Researcher: The target is the C-terminal domain of a bacterial transcriptional regulatory protein: MAPPSLSVFSCDYLTVDYEKRQVLVDGNEVHLTPMEYKLLLLMIANKGKVLTHNYIVKEVWGYSETGDTKTIRVFMANLRRKIEKNIAKPRFILTEIGVGYRFVDE

The starting design is a 76-residue minibinder: SDEALAGLTEEERQMYDNIQDQIALLKDESGKQARKILLDLYKNAKDQYRKMAKQGRNPSAFAALIEELREILKAQ

How does it sit?

Modeller: The structures and binding effects are all predictions, not measurements, and may be mistaken. The binder's second helix lies across the target's helical residues R73, A77, N78, R80 and R81, reaching the loop from I87 to P90 and the stretch from L94 to I97. Its third helix adds I37, L41 and N44, against target R81, I87 and A88 respectively.

Researcher: What does L26Y do in the binder's second helix?

Modeller: L26 only grazes target R81. With tyrosine, the modelled interaction gets weaker. Y26 meets target A77 and hydrogen-bonds to R81, and binder D21 gains bonds to target R80 and T95, but binder R13 and N18 lose their packing against target I97 and R80 respectively. The ring may shift the whole helix, at a cost its new contacts do not repay.

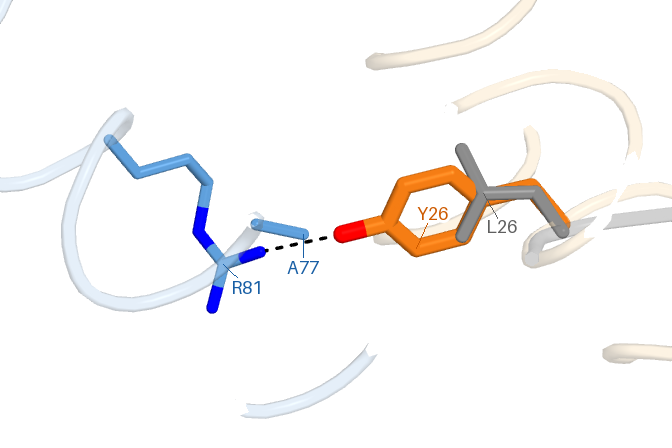
L26Y beside target A77 and R81, with the old side chain gray, the new one orange and target residues blue. The close-ups each come from a single predicted structure, whose polar contacts are dashed; the text goes by what most predictions agree on, which may be fewer bonds.

Researcher: And Q14Y, earlier in that helix?

Modeller: Q14 rests against target L94 and hydrogen-bonds to the backbone of T95. The predicted effect is strongly negative. The mutant has no reliable placement, perhaps because a bulky ring cannot fit where the slim amide meets the strand.

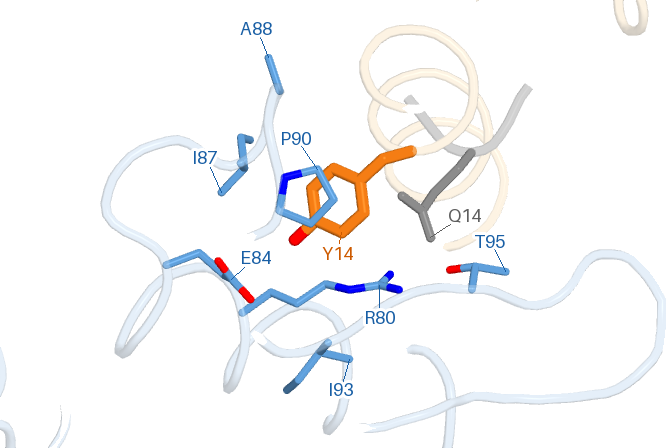
Q14Y with nearby target residues, including R80, P90, I93 and T95.

Researcher: What about D21V?

Modeller: D21, midway along the same helix, forms a salt bridge with target R73. The modelled interaction gets far weaker, and no dependable pose emerges. Valine cannot pair with arginine and is a poor helix former, so either could contribute.

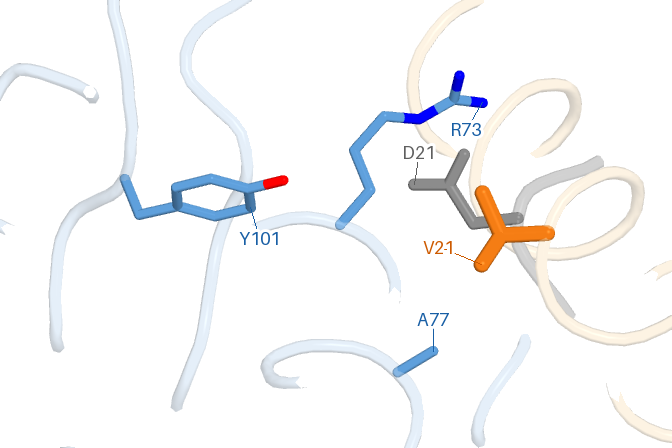
D21V with target R73, A77 and Y101.

Researcher: Suppose Q22E and L41R come together?

Modeller: Q22 hydrogen-bonds to the backbone of target A77, and both Q22 and L41 touch target I87. The pair has a large negative predicted effect, leaving the binding geometry uncertain. Glutamate lacks the amide's hydrogen-bond donor, and arginine brings charge to a hydrophobic contact, but neither can be blamed separately.

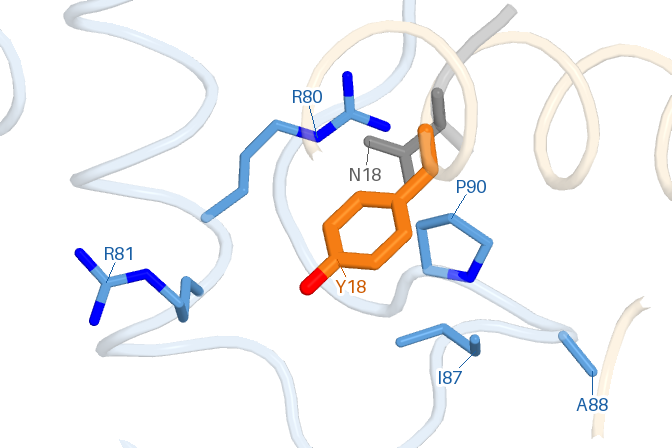

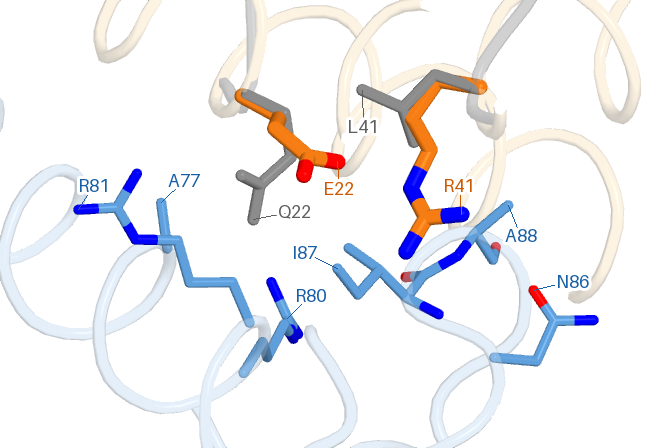

Q22E and L41R on the parent's pose, with target residues including A77 and I87.

Researcher: What happens with E29M, in the loop after the binder's second helix?

Modeller: E29 just brushes target R81. Here the modelled interaction gets stronger, and this mutant becomes the parent. M29 makes no lasting target contact, though binder I37 now also reaches target I87. The benefit may be indirect; the contacts do not clearly explain it.

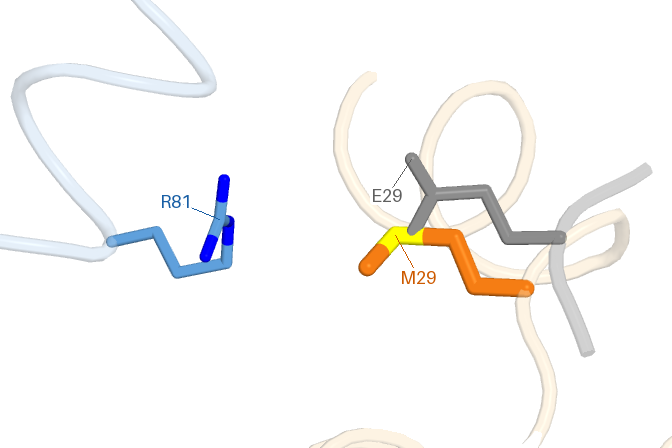
E29M beside target R81.

Researcher: And R13A, in the second helix?

Modeller: R13 leans on target I97. The predicted effect is positive, so the parent now carries R13A too. Alanine hardly reaches that isoleucine, but binder D17 lies against it and gains a salt bridge with target R73. Binder L25 trades target N78 and R81 for V74. Removing the arginine may free D17, a helical turn away, to pair with the target.

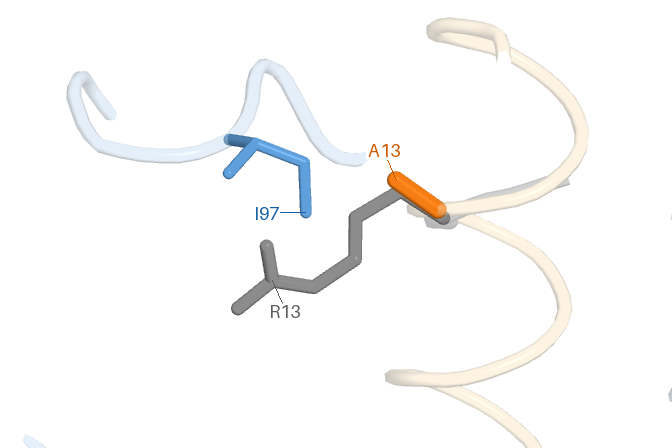
R13A beside target I97.

Researcher: How does L26F fare?

Modeller: In this parent, L26 sits against target R81. The modelled interaction becomes much weaker. F26 keeps that contact, but binder I37 loses target I87, and binder L25 moves from target V74 to N78. As with tyrosine, an aromatic ring here seems to disturb the surrounding fit.

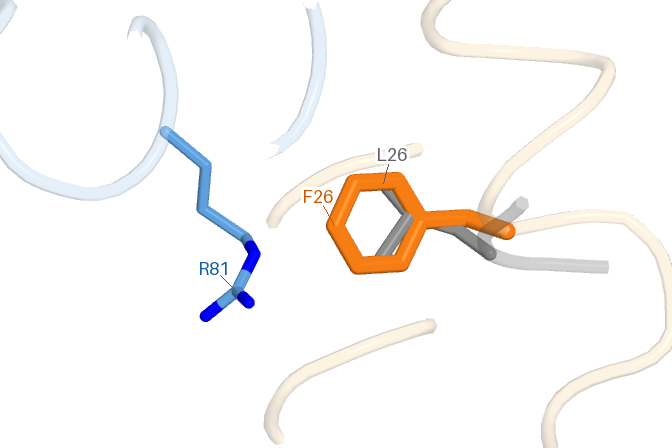
L26F beside target R81.

Researcher: What of D2E, in the first helix?

Modeller: D2 has no persistent contact with the target. The predicted effect is neutral, and the parent stays. Glutamate makes no contact either and preserves the charge, which probably explains why.

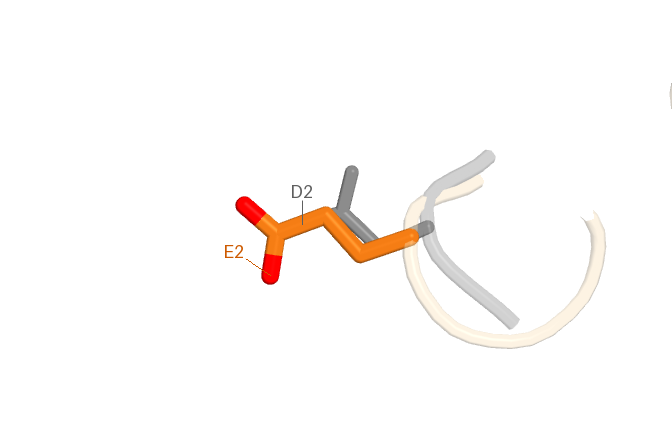
D2E, with no target residue close enough to show.

Researcher: What do I37L and I72V do together?

Modeller: I37 touches target R81 and I87, while I72, in the binder's fourth helix, is outside the interface. The modelled interaction gets stronger, and both substitutions pass into the parent. L37 keeps the same partners and V72 gains none. Binder N18, L25 and M29 pick up packing against target P90, N78 and R81 respectively. Meanwhile, binder L25 leaves target V74, and binder Q14 loses target L94 and its hydrogen bond to T95. The binder may settle more snugly toward the target's helix and loop, but the credit cannot be assigned to either substitution alone.

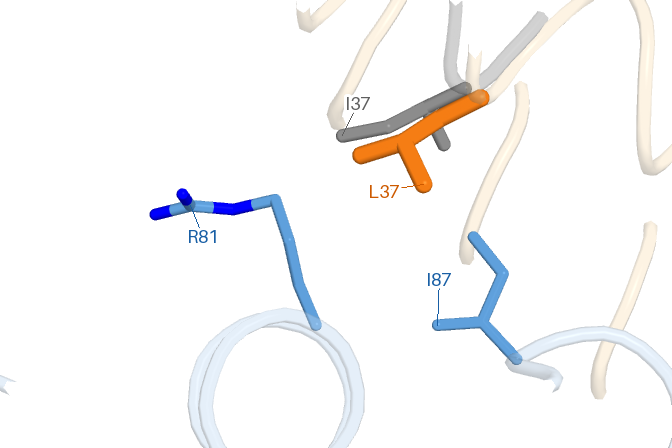
I37L with target R81 and I87.

Researcher: And D17E, in the second helix?

Modeller: D17 pairs with target R73 and touches I97. The modelled interaction is essentially unchanged, so the parent keeps aspartate. E17 retains both contacts and adds packing against target R73, suggesting that the charge matters more than the length.

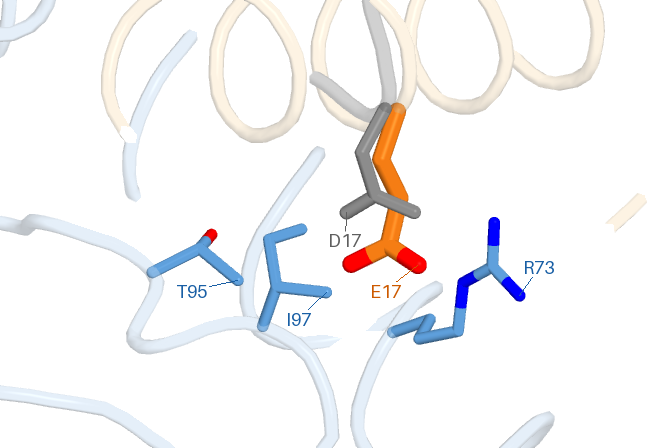
D17E with target R73, T95 and I97.

Researcher: What about Q33E, in the third helix?

Modeller: Q33 has no regular partner on the target. The predicted effect is negligible, and the substitution is not kept. E33 finds no partner either, so the added charge presumably goes unused.

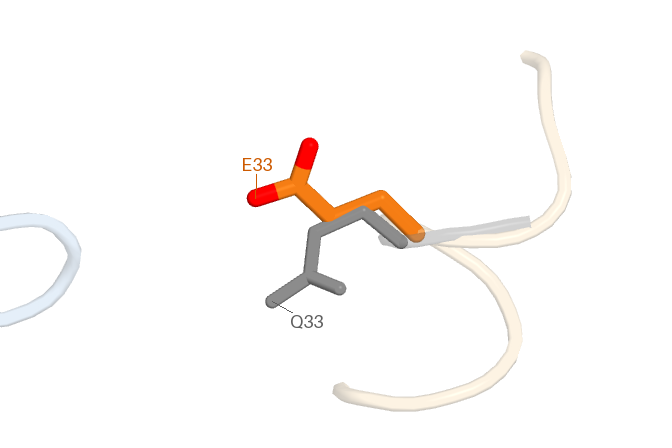
Q33E, with no target residue near enough to draw.

Researcher: And M15E, in the second helix?

Modeller: M15 lies along target K89. The predicted effect is sharply negative. E15 still touches the lysine but forms no salt bridge. Methionine probably suits the hydrocarbon part of that side chain, whereas glutamate may shed water without a compensating charge pair.

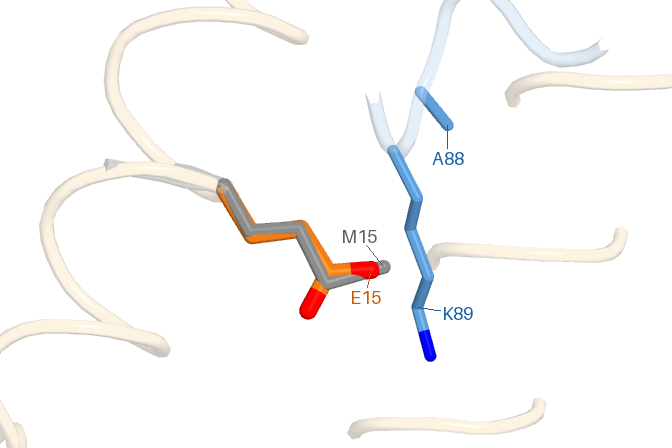
M15E with target A88 and K89.

Researcher: What does the charge reversal R50E do?

Modeller: R50, in the third helix, does not engage the target. The modelled interaction stays about the same, and so the parent is retained. E50 is also out of contact, which likely makes its charge unimportant to the interface.

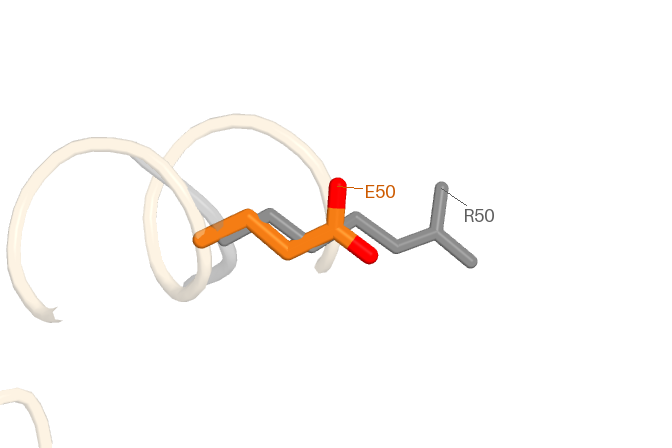
R50E, with no target residue within drawing range.

Researcher: How does N18Y behave in the current parent?

Modeller: N18 now hydrogen-bonds to target R80 and the backbones of both I87 and A88, while nestling against R80 and P90. Again the modelled interaction gets far weaker, with no trustworthy pose. The intervening substitutions apparently make no room for the ring.

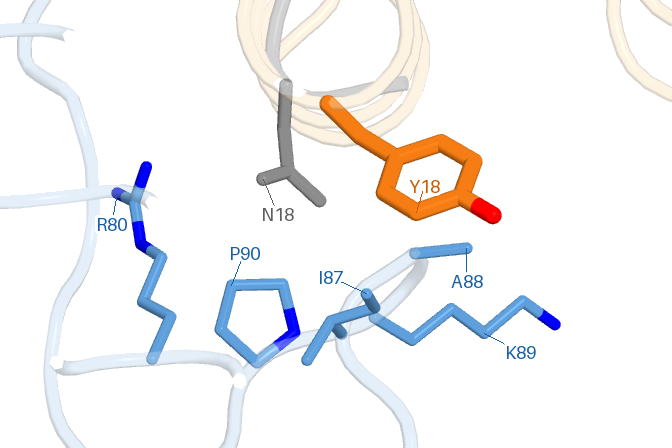
N18Y with target R80 and loop residues I87 to P90.

Researcher: And N18G?

Modeller: This removes the side chain that links target R80 to the loop backbone. The predicted effect is heavily negative, and the mutant's placement is unresolved. Since glycine cannot crowd the site, bulk alone does not explain this position. Both replacements lose the amide's hydrogen bonds, the likely common cause, and glycine may also loosen the helix.

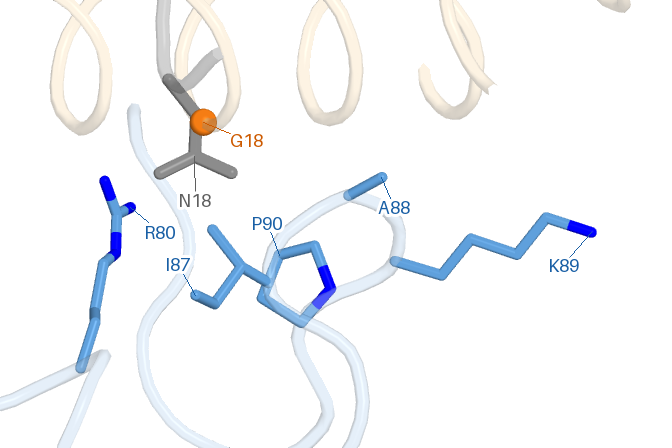
N18G with target R80 and loop residues I87 to P90.

Researcher: What if N18Y is paired with Q20R?

Modeller: N18 holds that same network, while Q20, also in the second helix, has no stable target contact. The modelled interaction is much weaker, with no convincing docked arrangement. N18Y does this by itself, so Q20R evidently offers no rescue, and its own effect is unknown.

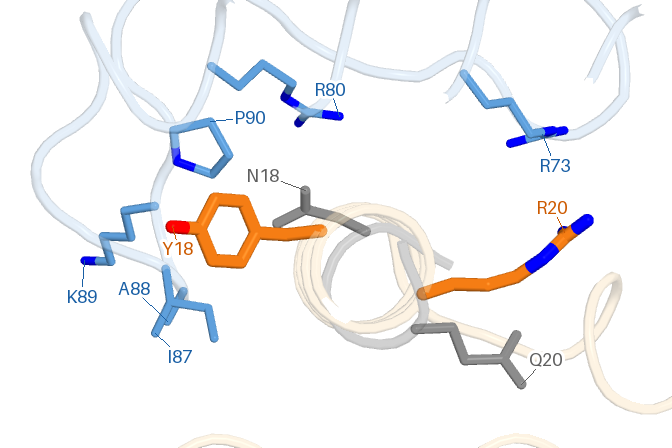
N18Y and Q20R with target R73, R80 and I87 to P90.

Researcher: Which design comes out best overall?

Modeller: The parent carrying R13A, E29M, I37L and I72V, whose modelled interaction is far stronger than the starting design's and whose interface is confidently predicted: SDEALAGLTEEEAQMYDNIQDQIALLKDMSGKQARKLLLDLYKNAKDQYRKMAKQGRNPSAFAALIEELREVLKAQ

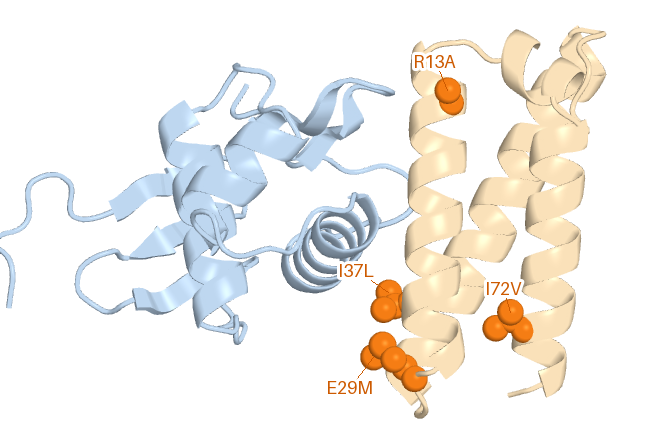
The final complex, with the target pale blue, the binder pale orange and the substituted side chains as orange spheres.

Researcher: So what does this target want from a binder?

Modeller: The predictions favor a helix with asparagine at 18, bonding to target R80 and the loop backbone, and acidic residues facing target R73: aspartate at 21 and either acid at 17. Around these, they favor nonaromatic hydrophobic packing, with binder M15 on target K89, M29 on target R81, and L37 and L41 on target I87. Alanine is preferred to arginine at binder position 13, and the glutamines at 14 and 22 are worth keeping, although the evidence for 22, 37 and 41 comes only from paired substitutions.

They disfavor aromatic rings at binder positions 14, 18 and 26, glycine at 18, valine at 21, and Q22E combined with L41R. Glutamate at 15 is also one to avoid: a nearby positive charge on the target does not guarantee that an acid will suit the site.